Substitutions in a nanobody directed at Csm2

Target, the type III-A CRISPR-associated protein Csm2 from Prevotellaceae (possibly a single domain of it): MTPKEIREKARRMYKPIKPNWIIDKADKELPTYAEELGNELVQSGLTNSKIRSIYGEIKRIQIEDYKKCESSFFLLRPKMAYAAGREAKNLGVQLFKFFFDDAYKYVNDEKTFKNFCNLIEAVLAYHKAYGGEEN

Starting nanobody (VHH): QVQLQESGGGLVQAGGSLRLSCAASGSISNFEKLGWYRQAPGKQRELVAAILYGDRILYANSVKGRFTISRDNAANTVYLQMNSLKPEDTAVYYCNVLLDYDDEVFGVYWGQGTQVTVSS

Predicted complex (target, then binder):
Amino acid sequence: MTPKEIREKARRMYKPIKPNWIIDKADKELPTYAEELGNELVQSGLTNSKIRSIYGEIKRIQIEDYKKCESSFFLLRPKMAYAAGREAKNLGVQLFKFFFDDAYKYVNDEKTFKNFCNLIEAVLAYHKAYGGEEN
Amino acid sequence: QVQLQESGGGLVQAGGSLRLSCAASGSISNFEKLGWYRQAPGKQRELVAAILYGDRILYANSVKGRFTISRDNAANTVYLQMNSLKPEDTAVYYCNVLLDYDDEVFGVYWGQGTQVTVSS
């Protein structure tokens, strides 16, 4: 498959988040969504090493206060797109990019950033649970 | 598939100005990032300026107020206007384009670089 065909496959596979999980708060559907996506990411070939840089930067912003690191947050989107470009034939990386961008677009303050982090972490927790070897 | 060519570098006195251009072989109107990076001898490549998706503009702290990034979609060109140049700005300047994810030619593209030398 070409990189474009893989991206199009990932787009068709991707199930959108509920925007309220970022804008307001988690609900009872969030854990089921995170489990399904986490498993799909494993089956699609996502490994922890492929997203380590993105997740590490998210954690850094979380620790160092969102207000102080707002420019670093804005740069996460191109950083994710760069990672996806380097992994153009990895379906799991492409699927994760769609998820990331979907959640990212609702973040504009400390509250929405916290909710974004919680959603990302839930998905990655299930990815770890289903991935075994990459713990 | 997209090629980038920088121009406008050269030798300039401190306090002077240069305008860098980055001509793309295809459309850059749909992008994730249009950026200028630089690498001085013995240093790591660093971001100088970027236009991000949604037209948000970022600058390195060292160039804020002196440099201006812009674009011309009709010409498929990215610019870097560099004013009040300092010897510390001496570096090879690279154009970097990350096209929109939905673009047919989605990817990361780098130019070959153009030398900027600022004499005291």

The site is a largely helical face of Csm2, where the nonpolar side chains of F74, L75, P78, A81 and Y82 lie alongside the basic R7, R11, R77 and K97. In the starting model, the nanobody's CDR1 meets target R77, P78 and A81, and CDR2 covers F74, L75 and R77. CDR3 reaches from P78 and Y82 across to R7, R11 and K97. Residues are numbered sequentially along each chain, not by an antibody scheme.

All structures and effects on binding described here are computed, and none is measured. Each mutant is made from the current lead, initially the starting nanobody, and is compared with it.

1. Y101F removes the hydroxyl from a CDR3 tyrosine that packs against target R7, A84 and K97 and hydrogen-bonds to Q94. The result is a predicted loss. The mutant cannot be placed reliably on Csm2, so its contacts are unknown. Keeping the ring while giving up its polar tip may be a poor trade so close to charged target side chains.

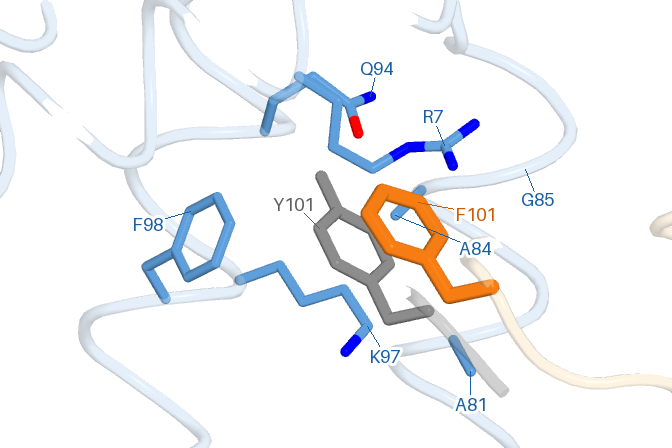
Y101F is shown among target R7, A84, Q94 and K97, with the old side chain in gray, the new one in orange and target residues in blue. Throughout, dashed lines are the polar contacts of just the one model drawn; a bond that most other predictions lack is treated as absent in the text.

2. Y101E replaces the same tyrosine, with its packing and its bond to target Q94, by a flexible acidic side chain. This is computed to be unfavorable, and again no dependable binding mode emerges. A carboxylate might be expected to suit target R7 and K97, but charge alone evidently does not make up for the tyrosine here.

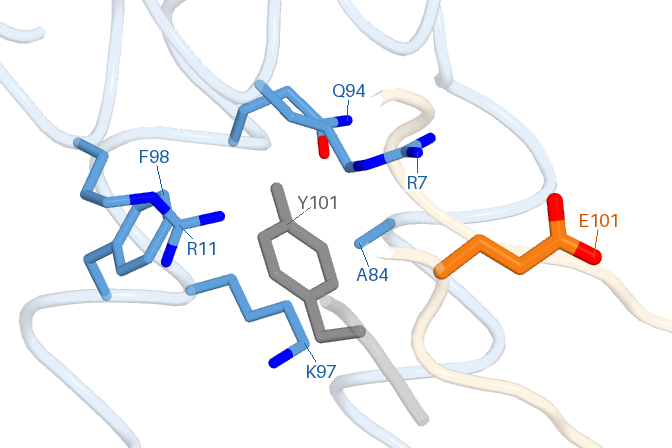
An overlay shows Y101E with target R7, R11, Q94 and K97.

3. E32W puts a large aromatic residue in CDR1, where the glutamate forms a salt bridge with target R77 and rests against A81. The mutant is far inferior by the score, and its position on the target is uncertain. Tryptophan cannot supply the negative charge that pairs with R77, and its indole may also be too bulky for the space beside A81.

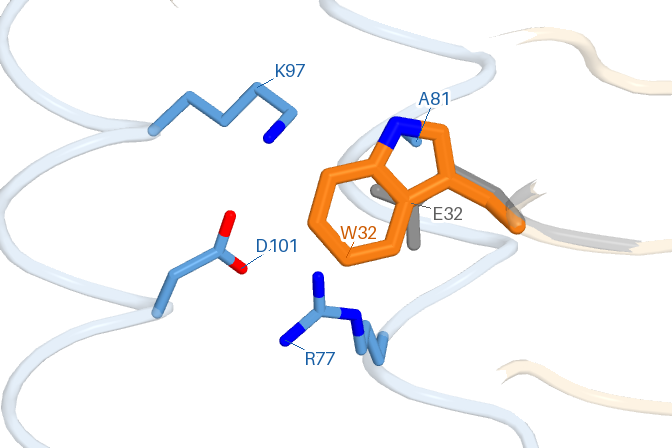
An overlay shows E32W beside target R77, A81 and K97.

4. D102Q neutralizes and lengthens a CDR3 aspartate that is salt-bridged to target R11. A loss is predicted, with no trustworthy model of the complex. Glutamine can still form hydrogen bonds but cannot form an ion pair, which suggests that the charge matters opposite this arginine.

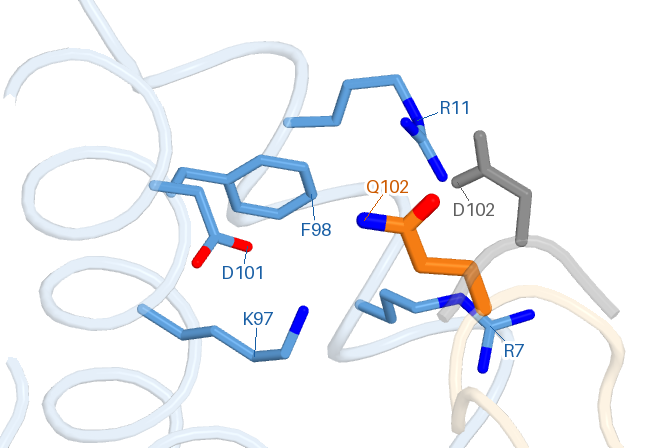
D102Q is shown near target R7, R11 and K97.

5. L98I exchanges the CDR3 leucine lying against target P78 for its isomer. The substitution is computed to be unfavorable and leaves the docking unresolved. Size and hydrophobicity hardly change, so shape is the likely cause. Isoleucine branches closer to the backbone, which could spoil the fit against the proline or shift the base of the loop.

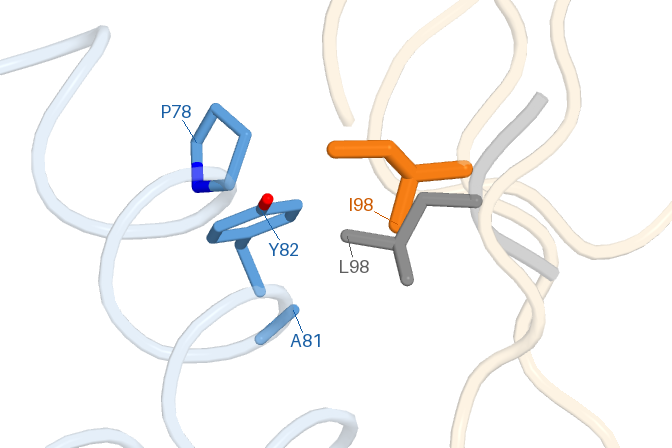
L98I is shown with target P78, A81 and Y82.

6. L58W enlarges a CDR2 residue that sits on target F74 and L75. The predicted loss is large, and the mutant finds no convincing placement. A nonpolar side chain suits this patch in principle, but the fused rings of tryptophan may need more room than it offers.

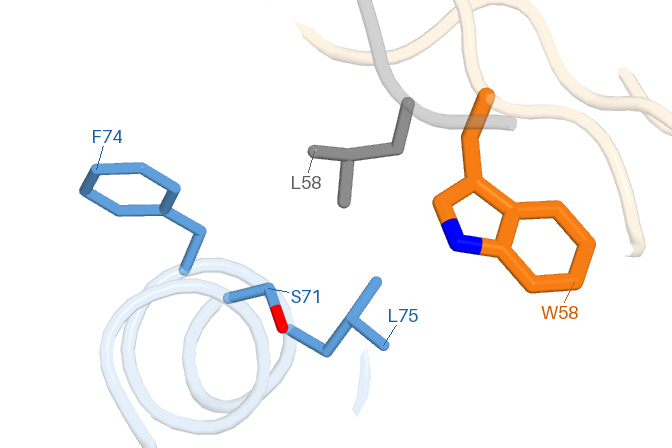
L58W is shown next to target S71, F74 and L75.

7. V108Y swaps a small CDR3 valine, in contact with target Y82, for an aromatic residue. This brings a predicted gain, and the mutant becomes the current lead. Y108 keeps the contact with Y82, and binder L98 now touches that residue too. The broader side chain probably covers the target tyrosine better and helps form a small nonpolar cluster around it.

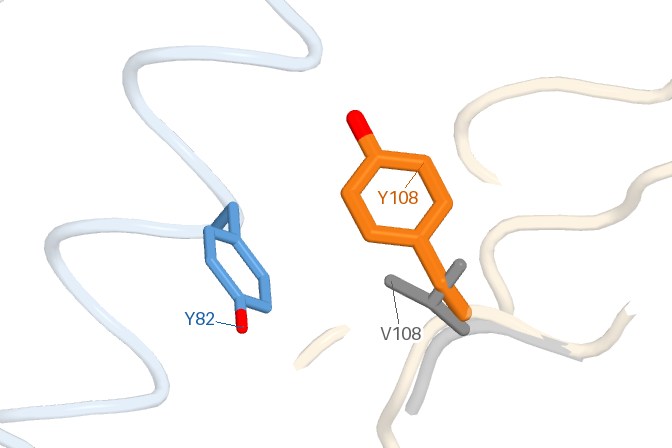
An overlay shows V108Y with target Y82.

8. L52Y and Y108M are made together. L52, in CDR2, packs against target F74 and L75, while Y108 lies against Y82. The double mutant is computed to be strongly unfavorable and has no well-defined bound position. Tyrosine may crowd the F74/L75 patch, and methionine gives up the ring facing Y82, but this mutant cannot separate the two effects.

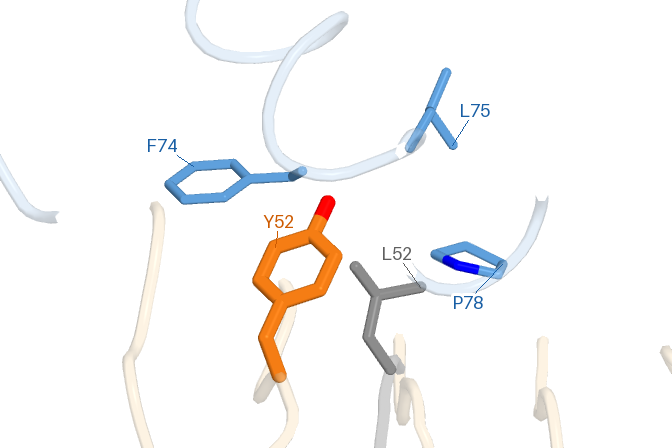
The L52Y substitution of the double mutant is shown with target F74, L75 and P78.

9. R56T shortens a CDR2 arginine that leans on target F74 and removes its charge. The mutant is inferior by the score. T56 still touches F74, so the contacts alone do not explain the difference. Arginine's long chain and flat, charged end can both interact well with an aromatic ring, and threonine may simply offer less.

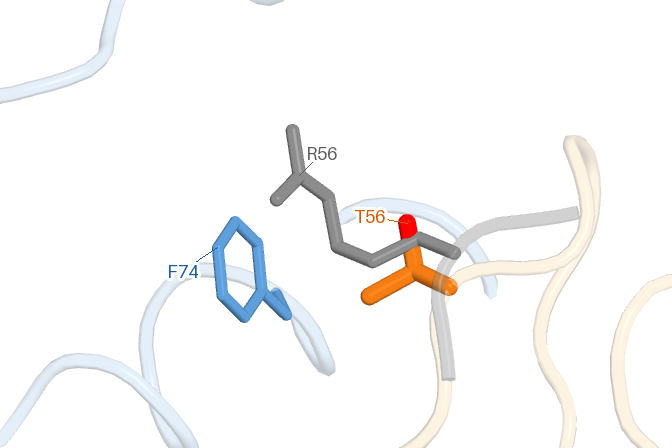
R56T is shown beside target F74.

10. R56Q tests a neutral residue that is closer in length to the arginine resting on target F74. It gives a predicted loss. Q56 keeps the F74 contact, but binder L52 no longer reaches target L75. Together with the threonine result, this suggests that merely touching F74 is not enough, and that arginine may help seat CDR2 on the patch.

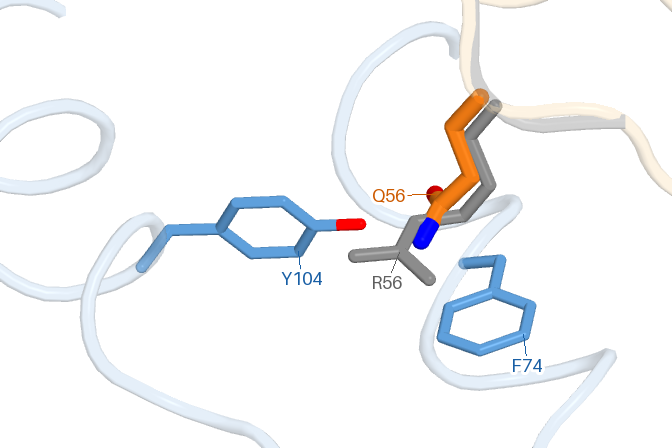
R56Q is shown with target F74 and Y104.

11. Y101D places a short acidic residue in CDR3. In the current lead, Y101 hydrogen-bonds to target R7 and Q94 and packs against R7, A84, G85 and K97. The substitution is computed to be favorable and is carried forward with V108Y. Binder D101 makes no persistent contact with Csm2, so direct contacts do not account for the improvement. Aspartate may favor a different loop shape while adding negative charge near a basic surface. Charge alone is an unlikely explanation, since glutamate was unfavorable, although it was tested before V108Y was present.

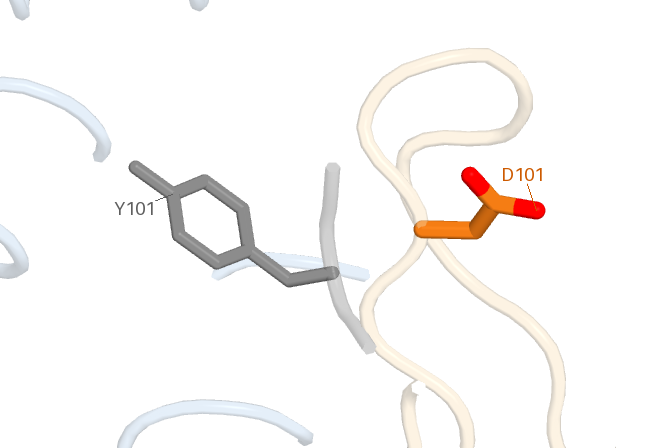
An overlay shows Y101D, with no target residue close enough to be drawn.

12. E32W is now combined with Y53F. Both original residues pack against target R77, and E32 in CDR1 also forms a salt bridge with it and touches A81. A large loss is predicted, and the model does not settle on a bound arrangement. E32W alone had a similar effect on the starting design and could account for this, so little can be concluded about removing the hydroxyl from Y53 in CDR2.

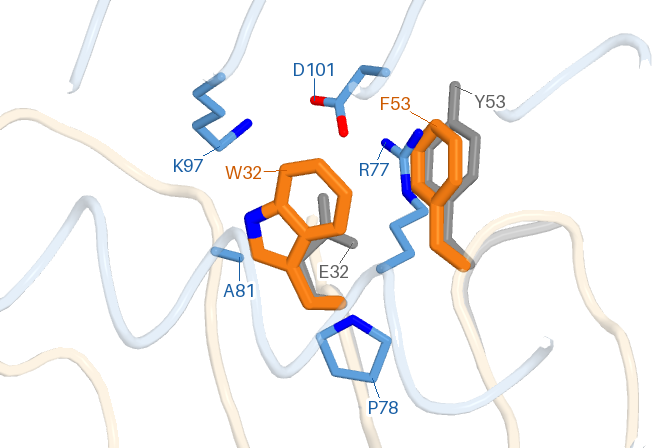
An overlay shows E32W and Y53F around target R77, P78 and A81.

13. L52A trims the CDR2 leucine on target F74 and L75 to a methyl side chain. By the score, the mutant is far inferior to the current lead, and it cannot be docked with confidence. Alanine probably leaves a gap where leucine shields two nonpolar target residues from water.

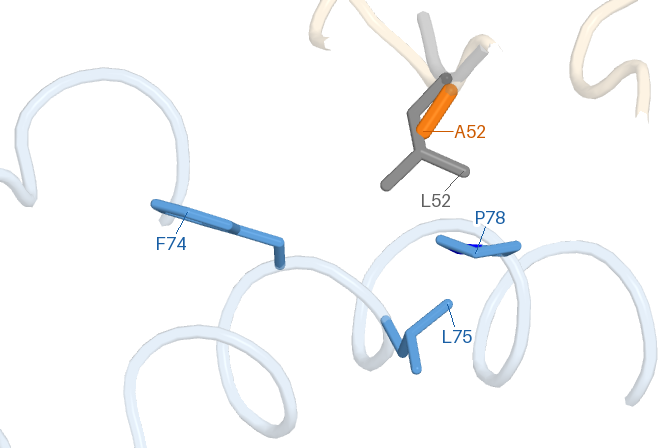
An overlay shows L52A with target F74, L75 and P78.

14. R56Y offers target F74 an aromatic partner in place of the arginine that lies against it. This is computed to be strongly unfavorable, and no reliable complex is obtained. Threonine, glutamine and tyrosine all lack arginine's positive charge and flexible reach, either of which may matter. The rigid ring may also be hard to accommodate here.

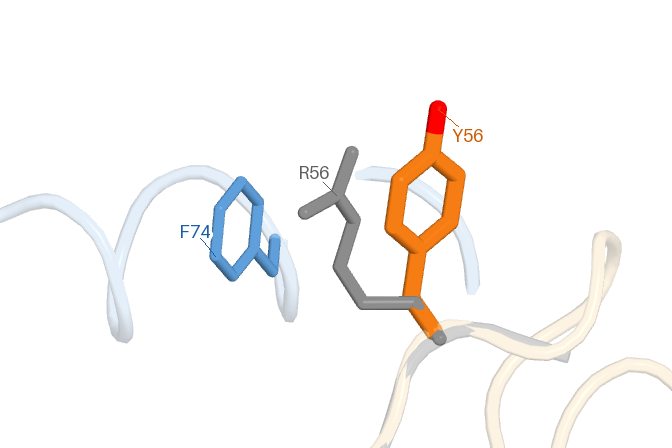
An overlay shows R56Y next to target F74.

15. E32D and L98I are two conservative substitutions. E32 pairs with target R77 and packs against R77 and A81, while L98 contacts P78. Together they produce a large predicted loss, with the binding mode left in doubt. Aspartate keeps the charge but may be too short to pair well with R77. L98I was already unfavorable by itself, however, so the share due to E32D is unknown.

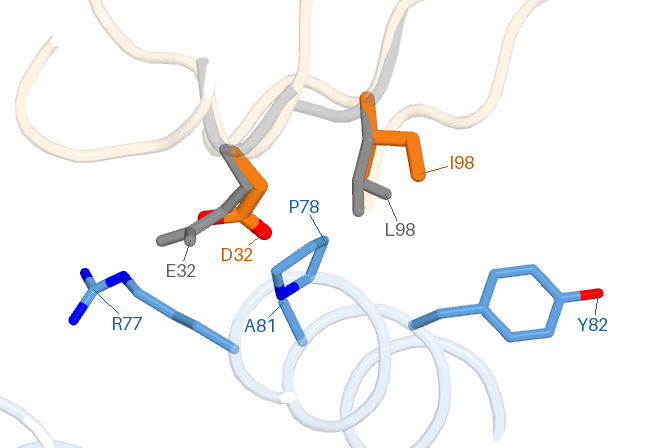
An overlay shows E32D and L98I with target R77, P78, A81 and Y82.

16. L52F gives the leucine position facing target F74 and L75 a larger side chain that is still nonpolar. The mutant is far inferior by the score and has no credible placement. With alanine also strongly disfavored, the position seems to need leucine's particular size and shape. L52Y may have met the same difficulty in mutant 8.

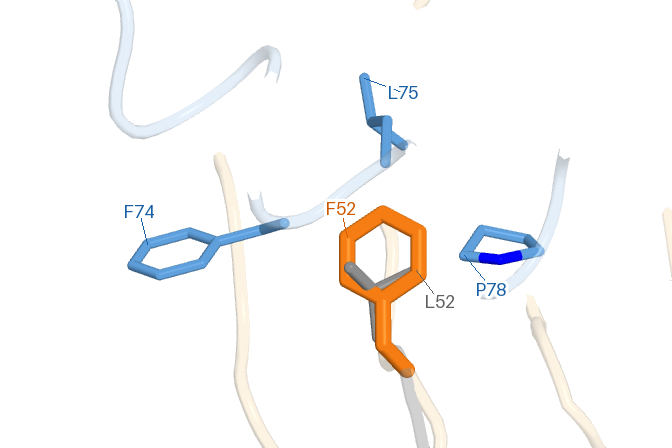
An overlay shows L52F with target F74, L75 and P78.

17. I57F and L58F introduce adjacent aromatic residues into CDR2. I57 has no lasting contact with the target, whereas L58 rests on F74 and L75. The pair yields a predicted gain, and this mutant takes over as the current lead. F58 packs against target S71 and L75, F57 only grazes S71 and F74, and binder R56 gains a hydrogen bond to target Y104. A single ring at 58 may fit where tryptophan did not, and the loop may settle differently. Neither substitution was tested alone, so the credit belongs to the pair.

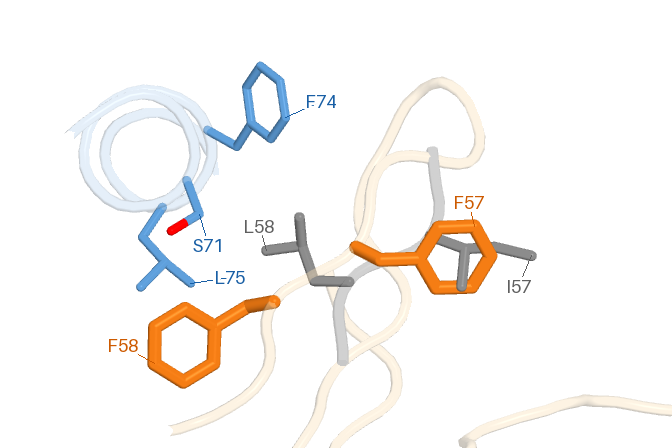
I57F and L58F are shown with target S71, F74 and L75.

18. Y53I replaces the CDR2 tyrosine lying against target R77 with a branched aliphatic residue. The substitution is computed to be unfavorable. I53 still contacts R77, and binder K33 picks up a contact with target P78, but this does not compensate. An aromatic face is probably a better partner for arginine, since it allows a cation–π interaction that isoleucine cannot make.

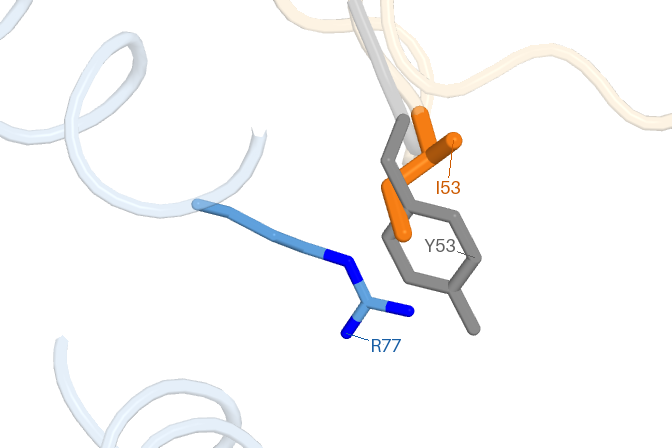
Y53I is shown beside target R77.

The best design overall is mutant 17, which carries I57F, L58F, Y101D and V108Y. It is far superior to the starting nanobody by the score, and its interface is modelled with confidence.

Final sequence: QVQLQESGGGLVQAGGSLRLSCAASGSISNFEKLGWYRQAPGKQRELVAAILYGDRFFYANSVKGRFTISRDNAANTVYLQMNSLKPEDTAVYYCNVLLDDDDEVFGYYWGQGTQVTVSS

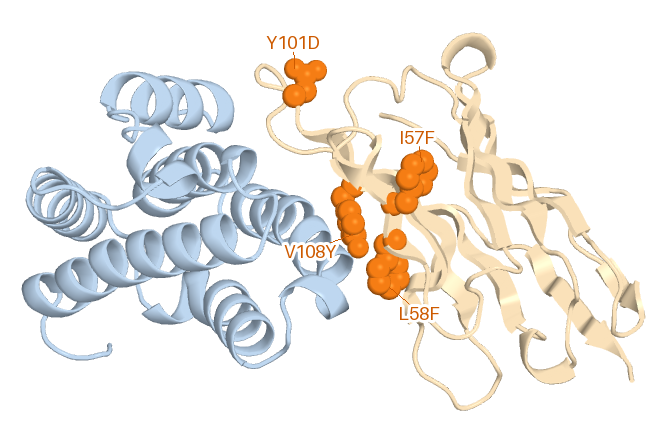
The whole final complex is shown with Csm2 in pale blue, the nanobody in pale orange and the side chains that differ from the start as orange spheres.

The predictions favor a binder that fits the nonpolar surface of Csm2 closely and meets its basic residues with acidic ones. On the target patch formed by S71, F74 and L75, they favor leucine at binder position 52, arginine at 56 and the phenylalanine pair at 57 and 58, of which F58 makes the firmer contact. Framework L47 also touches target L75 in the final model. Target R77 is best served by glutamate at 32 for the salt bridge and an aromatic residue at 53 for packing.

In CDR3, the predictions favor leucine at 98 against target P78 and tyrosine at 108 against Y82. Binder F106, which was never varied, covers target Y82 and G85. Acidic residues suit the end of the site formed by R7, R11 and K97. Binder D102 pairs with R11, and in the final model binder D100 forms salt bridges with R7 and K97. Aspartate is preferred at 101 even though it holds no target residue steadily.

The substitutions to avoid, by these predictions, are tryptophan at 32 or 58, alanine or phenylalanine at 52, isoleucine at 53 or 98, phenylalanine or glutamate at 101, and neutral replacements for R56 or D102. Chemical similarity is a poor guide on this surface, where even exchanging leucine for isoleucine carries a predicted cost.